Editing a minibinder against a cupredoxin family protein

The starting design is a 93-residue minibinder that rests two helices against a largely loop-built surface of its target, a cupredoxin family protein from Pseudomonadota.

Target sequence: MKHLLVASALMLVSLSSLASSSHGYAFGAPAEASQATRTIEVKLKDIAFDPASLQVKAGETVRFVLVNEGNLPHEFNLGSKAMHVEHQKEMIAMQGKLFTGHGGHEHHAANTVLLQPGQRGELTWTFSKSAPIEFACNVPGHYQAGMVGPITIE

Starting design: MADDEDLTPEEREERIEERAAELRVAIQPHIAEELEDPELTTEEARRNLLAIMDEIKSMDLEELDDLEDKLEDPEAISEFLGDVIERAARANQ

Modelled complex:
């Protein structure tokens, strides 16, 4: 009886931790690829995304498969416009670390993937209903050059 | 680095791509600085960025070496970028 209660408590703590993790982002939380019900391929180009816009549903878990087809490093970042503006400051401060591979000390947030030319990556996300958000590249200059697209969460 | 005249065509192409890849990365913060002008439209910012990338794409090893030296000099790199941007703006008139 004591061992069963301990196991149940551990399970509840684990579930509470997952719920607490969703507090980090108003538009949802990171998820495992196995939880995704849909896969979207996103091509990163110099200087564009394909597709140029995304539509998702509140409560949906989407696996994004990312490929950088360009000759520049690029980022796939989920966030509000204000989050992108703030992240651009961080990326300017990190400029040497962004591009060396030896930097290895990239502190990637759960909502972003940085891709070197030709690199593939993934981001799986469970969406919550929220104010409008964007997917964007915040490599210095790229957002300003139009490397951003809307995400409609229905 | 070995003398450029001693490289095979394949070795030269590899060196060009390697150097260009490094410089494309190193130049991004300088490009971002040039794009901070609040009067630039998104279309103009994109034009300017792509014009700079096209300039680098056209460079041989000697030109890439010269660009690398300019990156160490804030006035030289700003002048280089300004010249490319100005040429791109005139070409689109």
């Amino acid at each position: 009886m004591k061992h069963l209660l301990v196991a149940s408590a551990l399970m509840l703590v684990s579930l509470s931790s997952l719920a607490s993790s969703s507090h980090g982002y108003a538009f949802g939380a990171p998820a495992e690829a196995s939880q995704a019900t849909r896969t979207i391929e996103v091509k990163l180009k110099d200087i564009a995304f394909d597709p140029a816009s995304l539509q998702v549903k509140a409560g949906e878990t989407v696996r994004f498969v990312l490929v950088n087809e360009g000759n520049l490093p690029h980022e796939f970042n989920l966030g509000s416009k204000a989050m992108h503006v703030e992240h651009q400051k961080e990326m300017i401060a990190m400029q040497g670390k962004l591009f060396t591979g030896h930097g290895g000390h990239e502190h990637h947030a759960a909502n972003t993937v940085l891709l070197q030319p030709g690199q593939r990556g993934e981001l799986t996300w469970t969406f919550s209903k929220s104010a409008p958000i964007e997917f964007a590249c915040n490599v210095p200059g790229h957002y300003q050059a139009g490397m951003v697209g809307p995400i409609t969460i229905e | 680095m070995a003398d450029d005249e001693d490289l095979t065509p394949e070795e030269r192409e590899e060196r060009i791509e390697e150097r260009a890849a490094e410089l494309r990365v190193a130049i991004q913060p300088h490009i971002a600085e040039e794009l901070e002008d609040p009067e630039l439209t998104t279309e103009e910012a994109r034009r300017n960025l792509l014009a700079i990338m096209d300039e680098i794409k056209s460079m041989d090893l000697e030109e890439l070496d010269d660009l690398e030296d300019k990156l160490e000099d804030p006035e030289a790199i700003s002048e280089f970028l300004g010249d490319v941007i100005e040429r791109a703006a005139r070409a689109n008139q």

On binder helix 1, Arg24 meets target Asn71 and Leu72, Gln28 hydrogen-bonds to target His142, and Ala32 and Leu35 cover target Pro140 and Gly141. On helix 2, Arg46, Leu49 and Met53 engage target Ile47, Ala145 and Leu72.

All structures and outcomes here are computed predictions, with nothing measured in a laboratory. Each candidate edits the baseline, the best binder so far.

1. Problem: Binder Ala21 has no stable target contact. What does p.Ala21Ile do? Solution: Predicted affinity is lower. Ile21 reaches target Asn71, but binder Arg24 leaves target Leu72, so the added bulk may displace a neighbour.

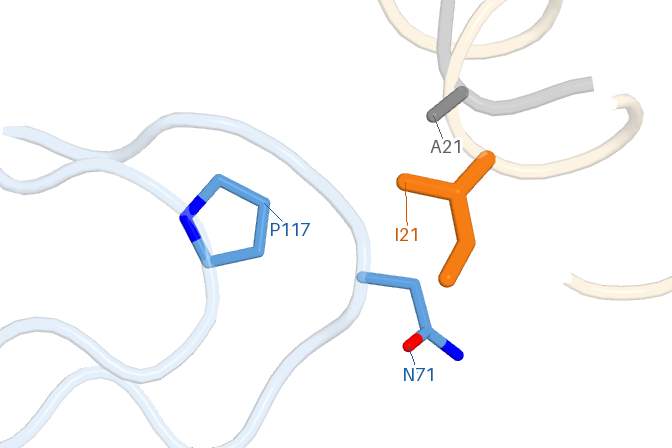
The edit p.Ala21Ile near target Asn71 and Pro117, with the old side chain gray, the new one orange and target residues blue. Here and below, any dashes link polar atoms that lie close in one sampled model; the text follows the consensus of the predictions, so the two can differ.

2. Problem: Binder Ala32 rests on target Pro140. How does p.Ala32Asn fare? Solution: It brings a large predicted loss. Asn32 only grazes Pro140 and its surroundings. A polar residue with weak helix preference probably suits this nonpolar contact poorly.

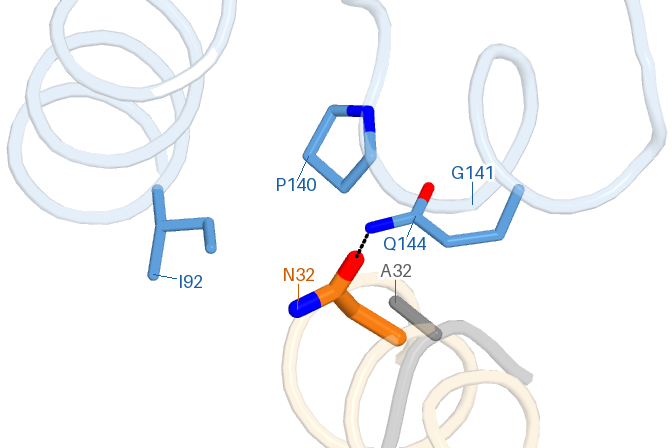
The edit p.Ala32Asn near target Ile92, Pro140, Gly141 and Gln144.

3. Problem: Binder Arg24 hydrogen-bonds to the target Asn71 backbone and touches target Leu72, while binder Leu35 covers target Gly141. What follows from p.Arg24Lys with p.Leu35Phe? Solution: The pair underperforms in silico. Phe35 adds target Gln144, but Lys24 loses the hydrogen bond and only skims Leu72. Either edit could be responsible.

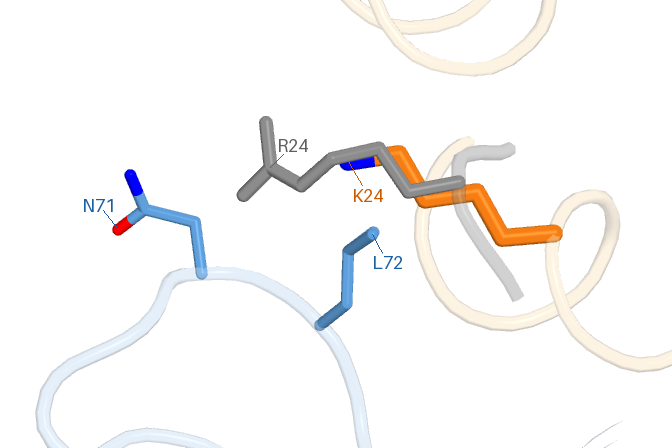
The edit p.Arg24Lys near target Asn71 and Leu72.

4. Problem: Binder Leu50 brushes target Asp46 and Ile47. What does p.Leu50Asn change? Solution: Predicted affinity is much lower. Asn50 has no lasting target contact, but losing so light a touch hardly explains the result. Leucine may support the helix or its packing within the binder.

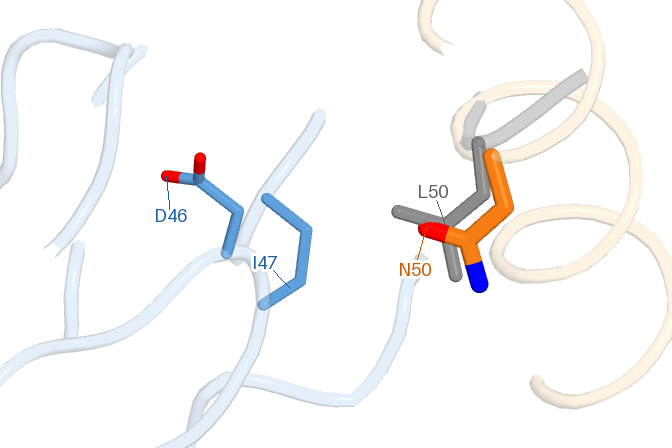
The edit p.Leu50Asn near target Asp46 and Ile47.

5. Problem: Binder Pro29 touches target Gln95, and binder Leu49 touches target Ile47. How do p.Pro29Glu and p.Leu49Trp perform? Solution: They are expected to reduce affinity sharply. Glu29 adds target Phe99, and Trp49 adds target Leu72, Gly141 and His142, but binder Val25 and Leu35 lose target Pro73 and Gly141. The large indole may push helix 1 aside, though its effect is not isolated.

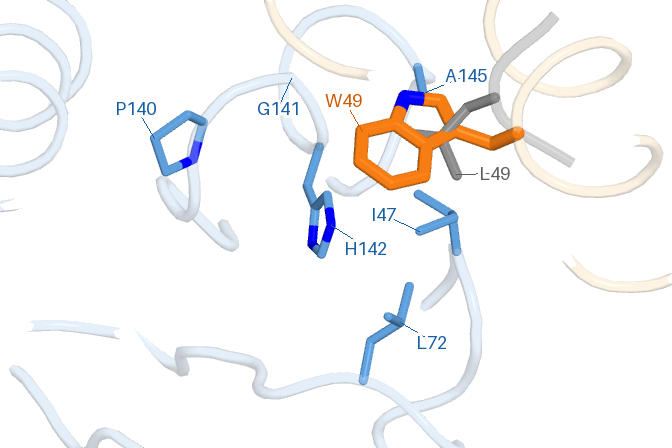
The edit p.Leu49Trp near target Ile47, Leu72, Gly141 and His142.

6. Problem: Binder Gln28 hydrogen-bonds to target His142. What is the effect of p.Gln28Glu? Solution: It gives a predicted gain and becomes the baseline. Glu28 lies against target Pro140 without that bond. Binder Pro29 and Thr42 gain target Ile92 and Ala145, binder Arg24 and Val25 loosen, and binder Arg46 moves its hydrogen bond from the backbone of target Ile47 to that of Asp46. Since the side chain's shape hardly changes, its charge may favor this seating.

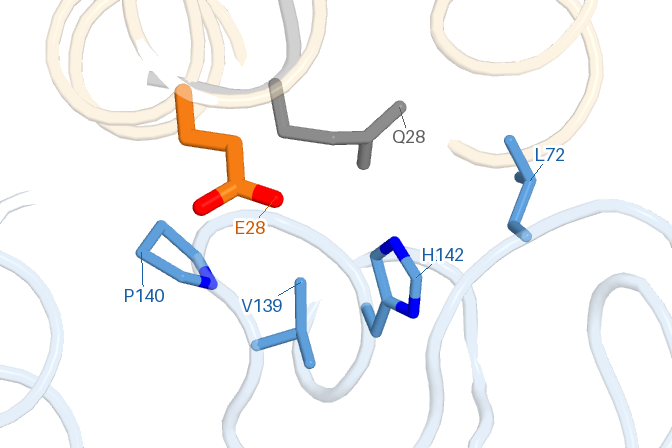
The edit p.Gln28Glu near target Pro140 and His142.

7. Problem: Binder Glu28 and Ala32 both touch target Pro140. What happens with p.Glu28Met and p.Ala32Ser? Solution: The predicted loss is large. Both keep Pro140, while Met28 adds target Gln95, Phe99 and Val139, and Ser32 adds target Ile92. These contacts do not explain the loss, which might reflect the missing charge or the new hydroxyl.

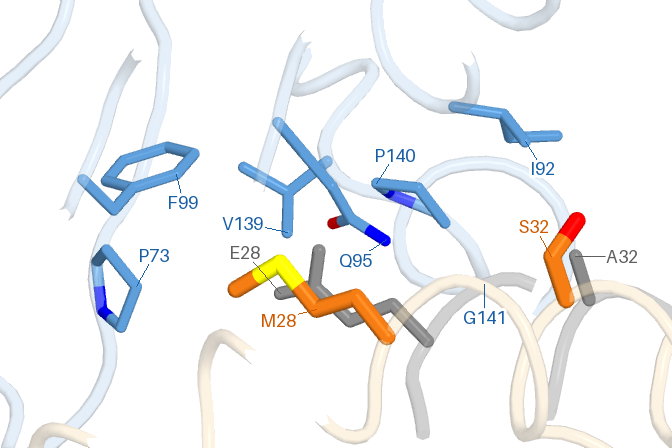
The edits p.Glu28Met and p.Ala32Ser near target Ile92, Gln95, Phe99 and Pro140.

8. Problem: Binder Arg24 now only grazes target Leu72. What does reversing its charge with p.Arg24Glu do? Solution: It is predicted to be harmless but no better, so the baseline stays. Glu24 makes no persistent target contact, suggesting that this position contributes little in this pose.

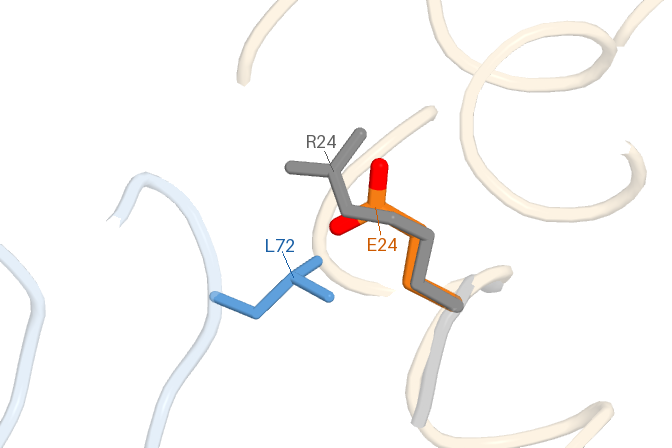
The edit p.Arg24Glu near target Leu72.

9. Problem: Binder Glu28 lies against target Pro140. How does p.Glu28Ala compare? Solution: Predicted affinity is lower. Ala28 still touches Pro140, and binder Glu36 gains a hydrogen bond to target Gln144. Glutamate's charge or reach apparently supplies something beyond simple contact.

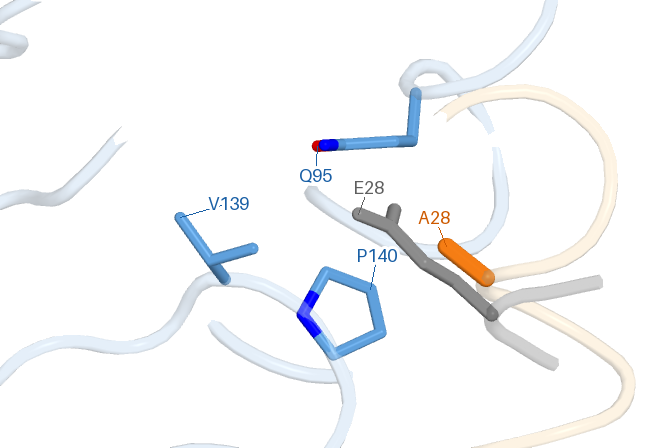
The edit p.Glu28Ala near target Gln95, Val139 and Pro140.

10. Problem: Binder Glu28 meets target Pro140, while binder Ala45 skims target Gln144 and Ala145. What comes of p.Glu28Tyr with p.Ala45Glu? Solution: The candidate underperforms badly in silico. The binder cannot be placed reliably, so its contacts are unknown. Either larger side chain might crowd the target.

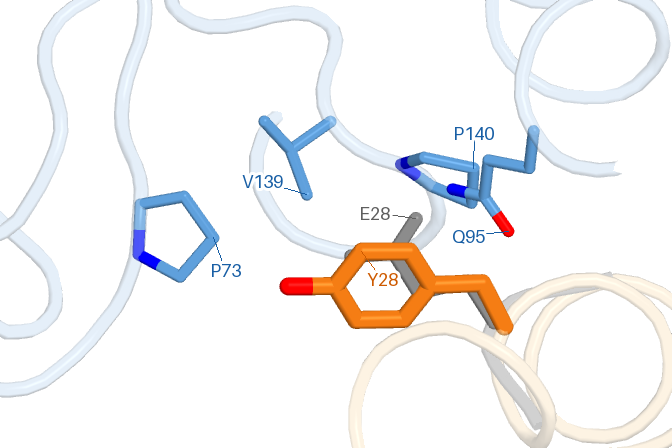
The edit p.Glu28Tyr with target Pro73, Gln95, Val139 and Pro140.

11. Problem: Binder Ala32 touches target Pro140, and binder Arg46 bonds to the target Asp46 backbone and lies on target Ala145. What about p.Ala32Leu with p.Arg46Trp? Solution: Predicted affinity is far lower. No trustworthy arrangement emerges. Bulk at binder position 32 and loss of arginine's hydrogen bond are both plausible causes.

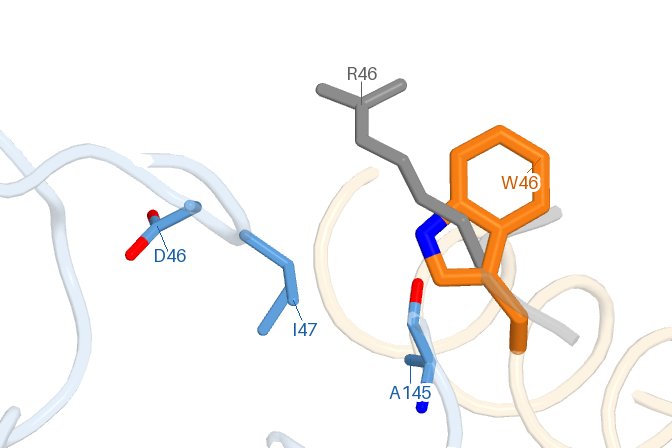
The edit p.Arg46Trp with target Asp46, Ile47 and Ala145.

12. Problem: Binder Val25 brushes target Gln95, and binder Leu50 now rests on target Ile47. How do p.Val25Thr and p.Leu50His fare? Solution: Together they are predicted to be harmful. Thr25 remains peripheral, His50 meets target Asp46 instead, and binder Arg46 loses its bond there. As with candidate 4, position 50 may prefer a hydrophobic residue, although Thr25 could share the blame.

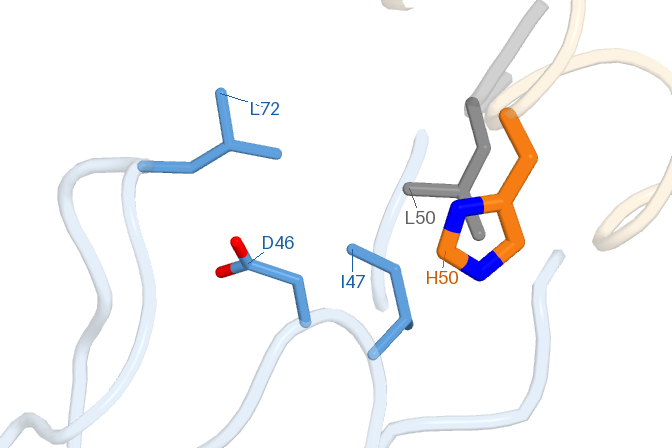
The edit p.Leu50His near target Asp46, Ile47 and Leu72.

13. Problem: Binder Arg24 and Ile31 lightly touch target Leu72 and Pro140, respectively. What do p.Arg24Lys and p.Ile31Leu do? Solution: Predicted affinity is about the same, and neither edit is kept. Lys24 settles on Leu72, while Leu31 has no regular target contact. These conservative edits seem to exchange contacts of similar worth.

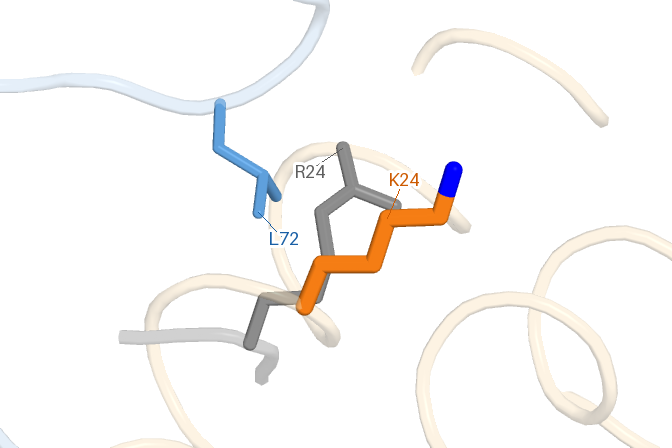
The edit p.Arg24Lys near target Leu72.

14. Problem: Binder Asn48 has no stable target contact, while binder Leu49 touches target Ile47 and His142. What results from p.Asn48Asp with p.Leu49Phe? Solution: The pair is expected to enhance affinity and joins Glu28 in the baseline. Asp48 stays off the interface, whereas Phe49 keeps both contacts and adds target Leu72, Gly141 and Ala145. Binder Arg24, Val25 and Glu28 gain packing contacts, while Pro29, Leu35 and Thr42 give some up. The phenyl ring probably fills the space between target loops, where tryptophan may be too large, but neither ring is tested alone.

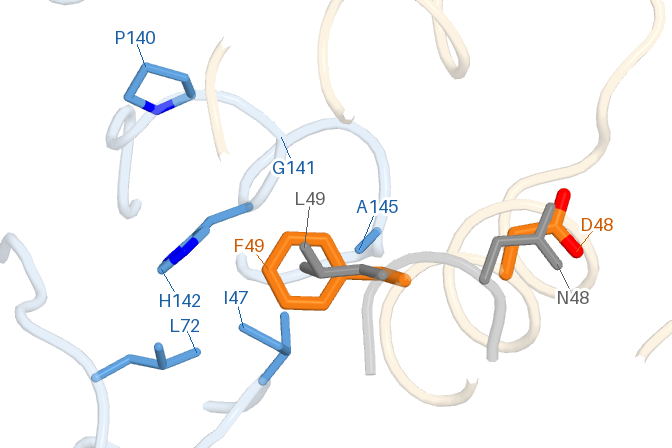
The edits p.Leu49Phe and p.Asn48Asp with target Ile47, Leu72, Gly141, His142 and Ala145.

15. Problem: Binder Glu18 has no lasting target contact, and binder Leu35 now touches target Gln144. How do p.Glu18Met and p.Leu35Pro perform? Solution: They produce a large predicted loss. Neither new residue holds the target, and binder Arg24 and Arg46 lose packing on target Leu72 and Ile47. Proline lacks a backbone amide hydrogen and may distort helix 1, though Met18 cannot be excluded.

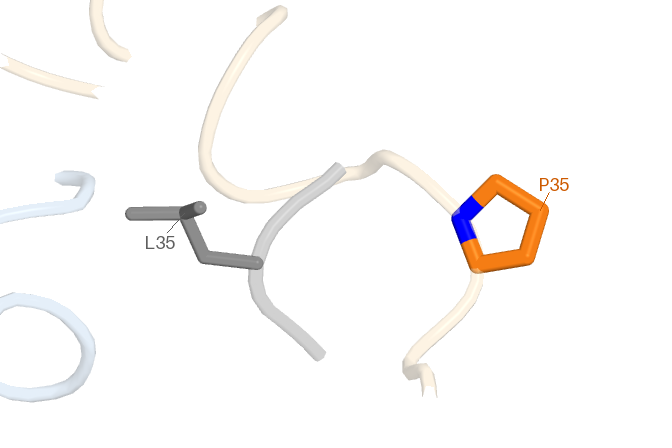
The edit p.Leu35Pro, with the old binder laid onto the new pose.

16. Problem: Binder Arg24 touches target Leu72, and binder Glu28 lies against target Pro140 and His142, now hydrogen-bonding to the latter. What follows from p.Arg24Ile with p.Glu28Asn? Solution: Predicted affinity is much lower. Ile24 keeps Leu72, but Asn28 retains only Pro140. Given the earlier tolerance at position 24, the shorter, neutral asparagine's loss of His142 is the likelier cause.

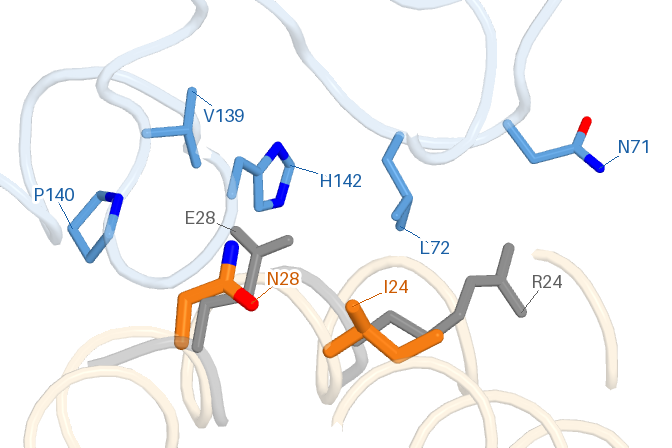
The edits p.Glu28Asn and p.Arg24Ile near target Leu72, Pro140 and His142.

17. Problem: Binder Arg46 now bonds to the target Ile47 backbone and lies against target Ile47 and Ala145. What does p.Arg46Tyr do? Solution: It is predicted to be very harmful. Tyr46 keeps only Ala145. A rigid ring probably cannot reproduce the way arginine's long, flexible chain delivers a hydrogen-bond donor to this loop.

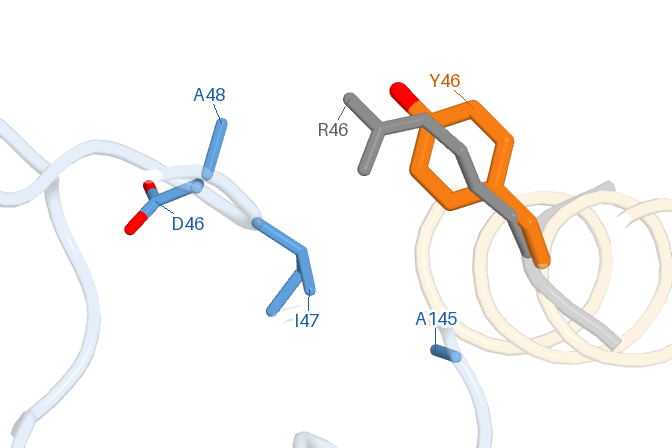
The edit p.Arg46Tyr near target Asp46, Ile47, Ala48 and Ala145.

18. Problem: Binder Glu22 has no persistent target contact, and binder Ala32 rests on target Pro140. How do p.Glu22Ile and p.Ala32Arg compare with the baseline? Solution: They underperform in silico. Arg32 keeps Pro140, adds target Ile92 and Gly141, and hydrogen-bonds to target Gln88, so the contacts leave the loss unexplained. Confining a charged chain may be costly, or Ile22 may affect the binder itself.

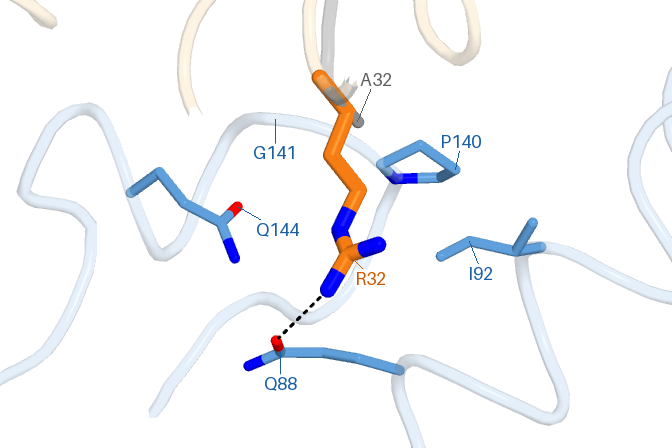
The edit p.Ala32Arg near target Gln88, Ile92, Pro140 and Gly141.

The best design is candidate 14, carrying p.Gln28Glu, p.Asn48Asp and p.Leu49Phe. Its predicted affinity is higher than the starting design's, and its interface is modelled with confidence.

Final design: MADDEDLTPEEREERIEERAAELRVAIEPHIAEELEDPELTTEEARRDFLAIMDEIKSMDLEELDDLEDKLEDPEAISEFLGDVIERAARANQ

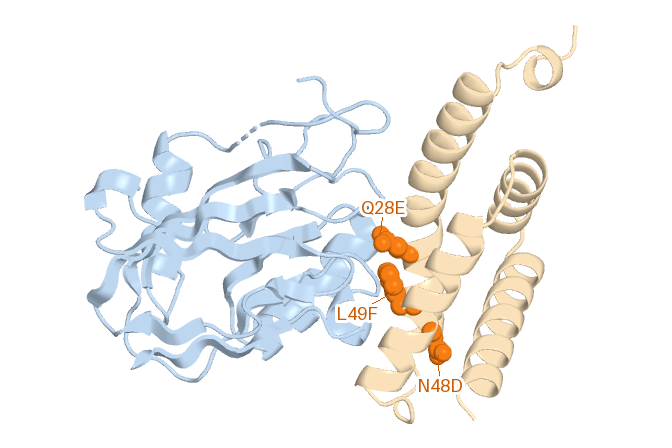
The final complex, with the target pale blue, the binder pale orange and side chains that differ from the start as orange spheres.

Against this target, the predictions favor glutamate at binder position 28, beside target Pro140 and His142, and arginine at binder position 46, bonded to the backbone around target Ile47. They also favor phenylalanine at binder position 49, tested only alongside Asp48, bridging target Ile47, Leu72 and His142. Alanine suits binder position 32 and leucine suits position 50. Binder Val25, Pro29, Leu35 and Met53 complete the nonpolar packing, while position 24 tolerates other charged residues in the Glu28 design.

The predictions argue against shortening or neutralizing binder Glu28, replacing Arg46 with an aromatic residue, and putting polar residues at positions 32 or 50. Paired edits also caution against proline at 35 and tryptophan at 49. Extra contacts alone are a poor guide, since several candidates gain them and still lose predicted affinity.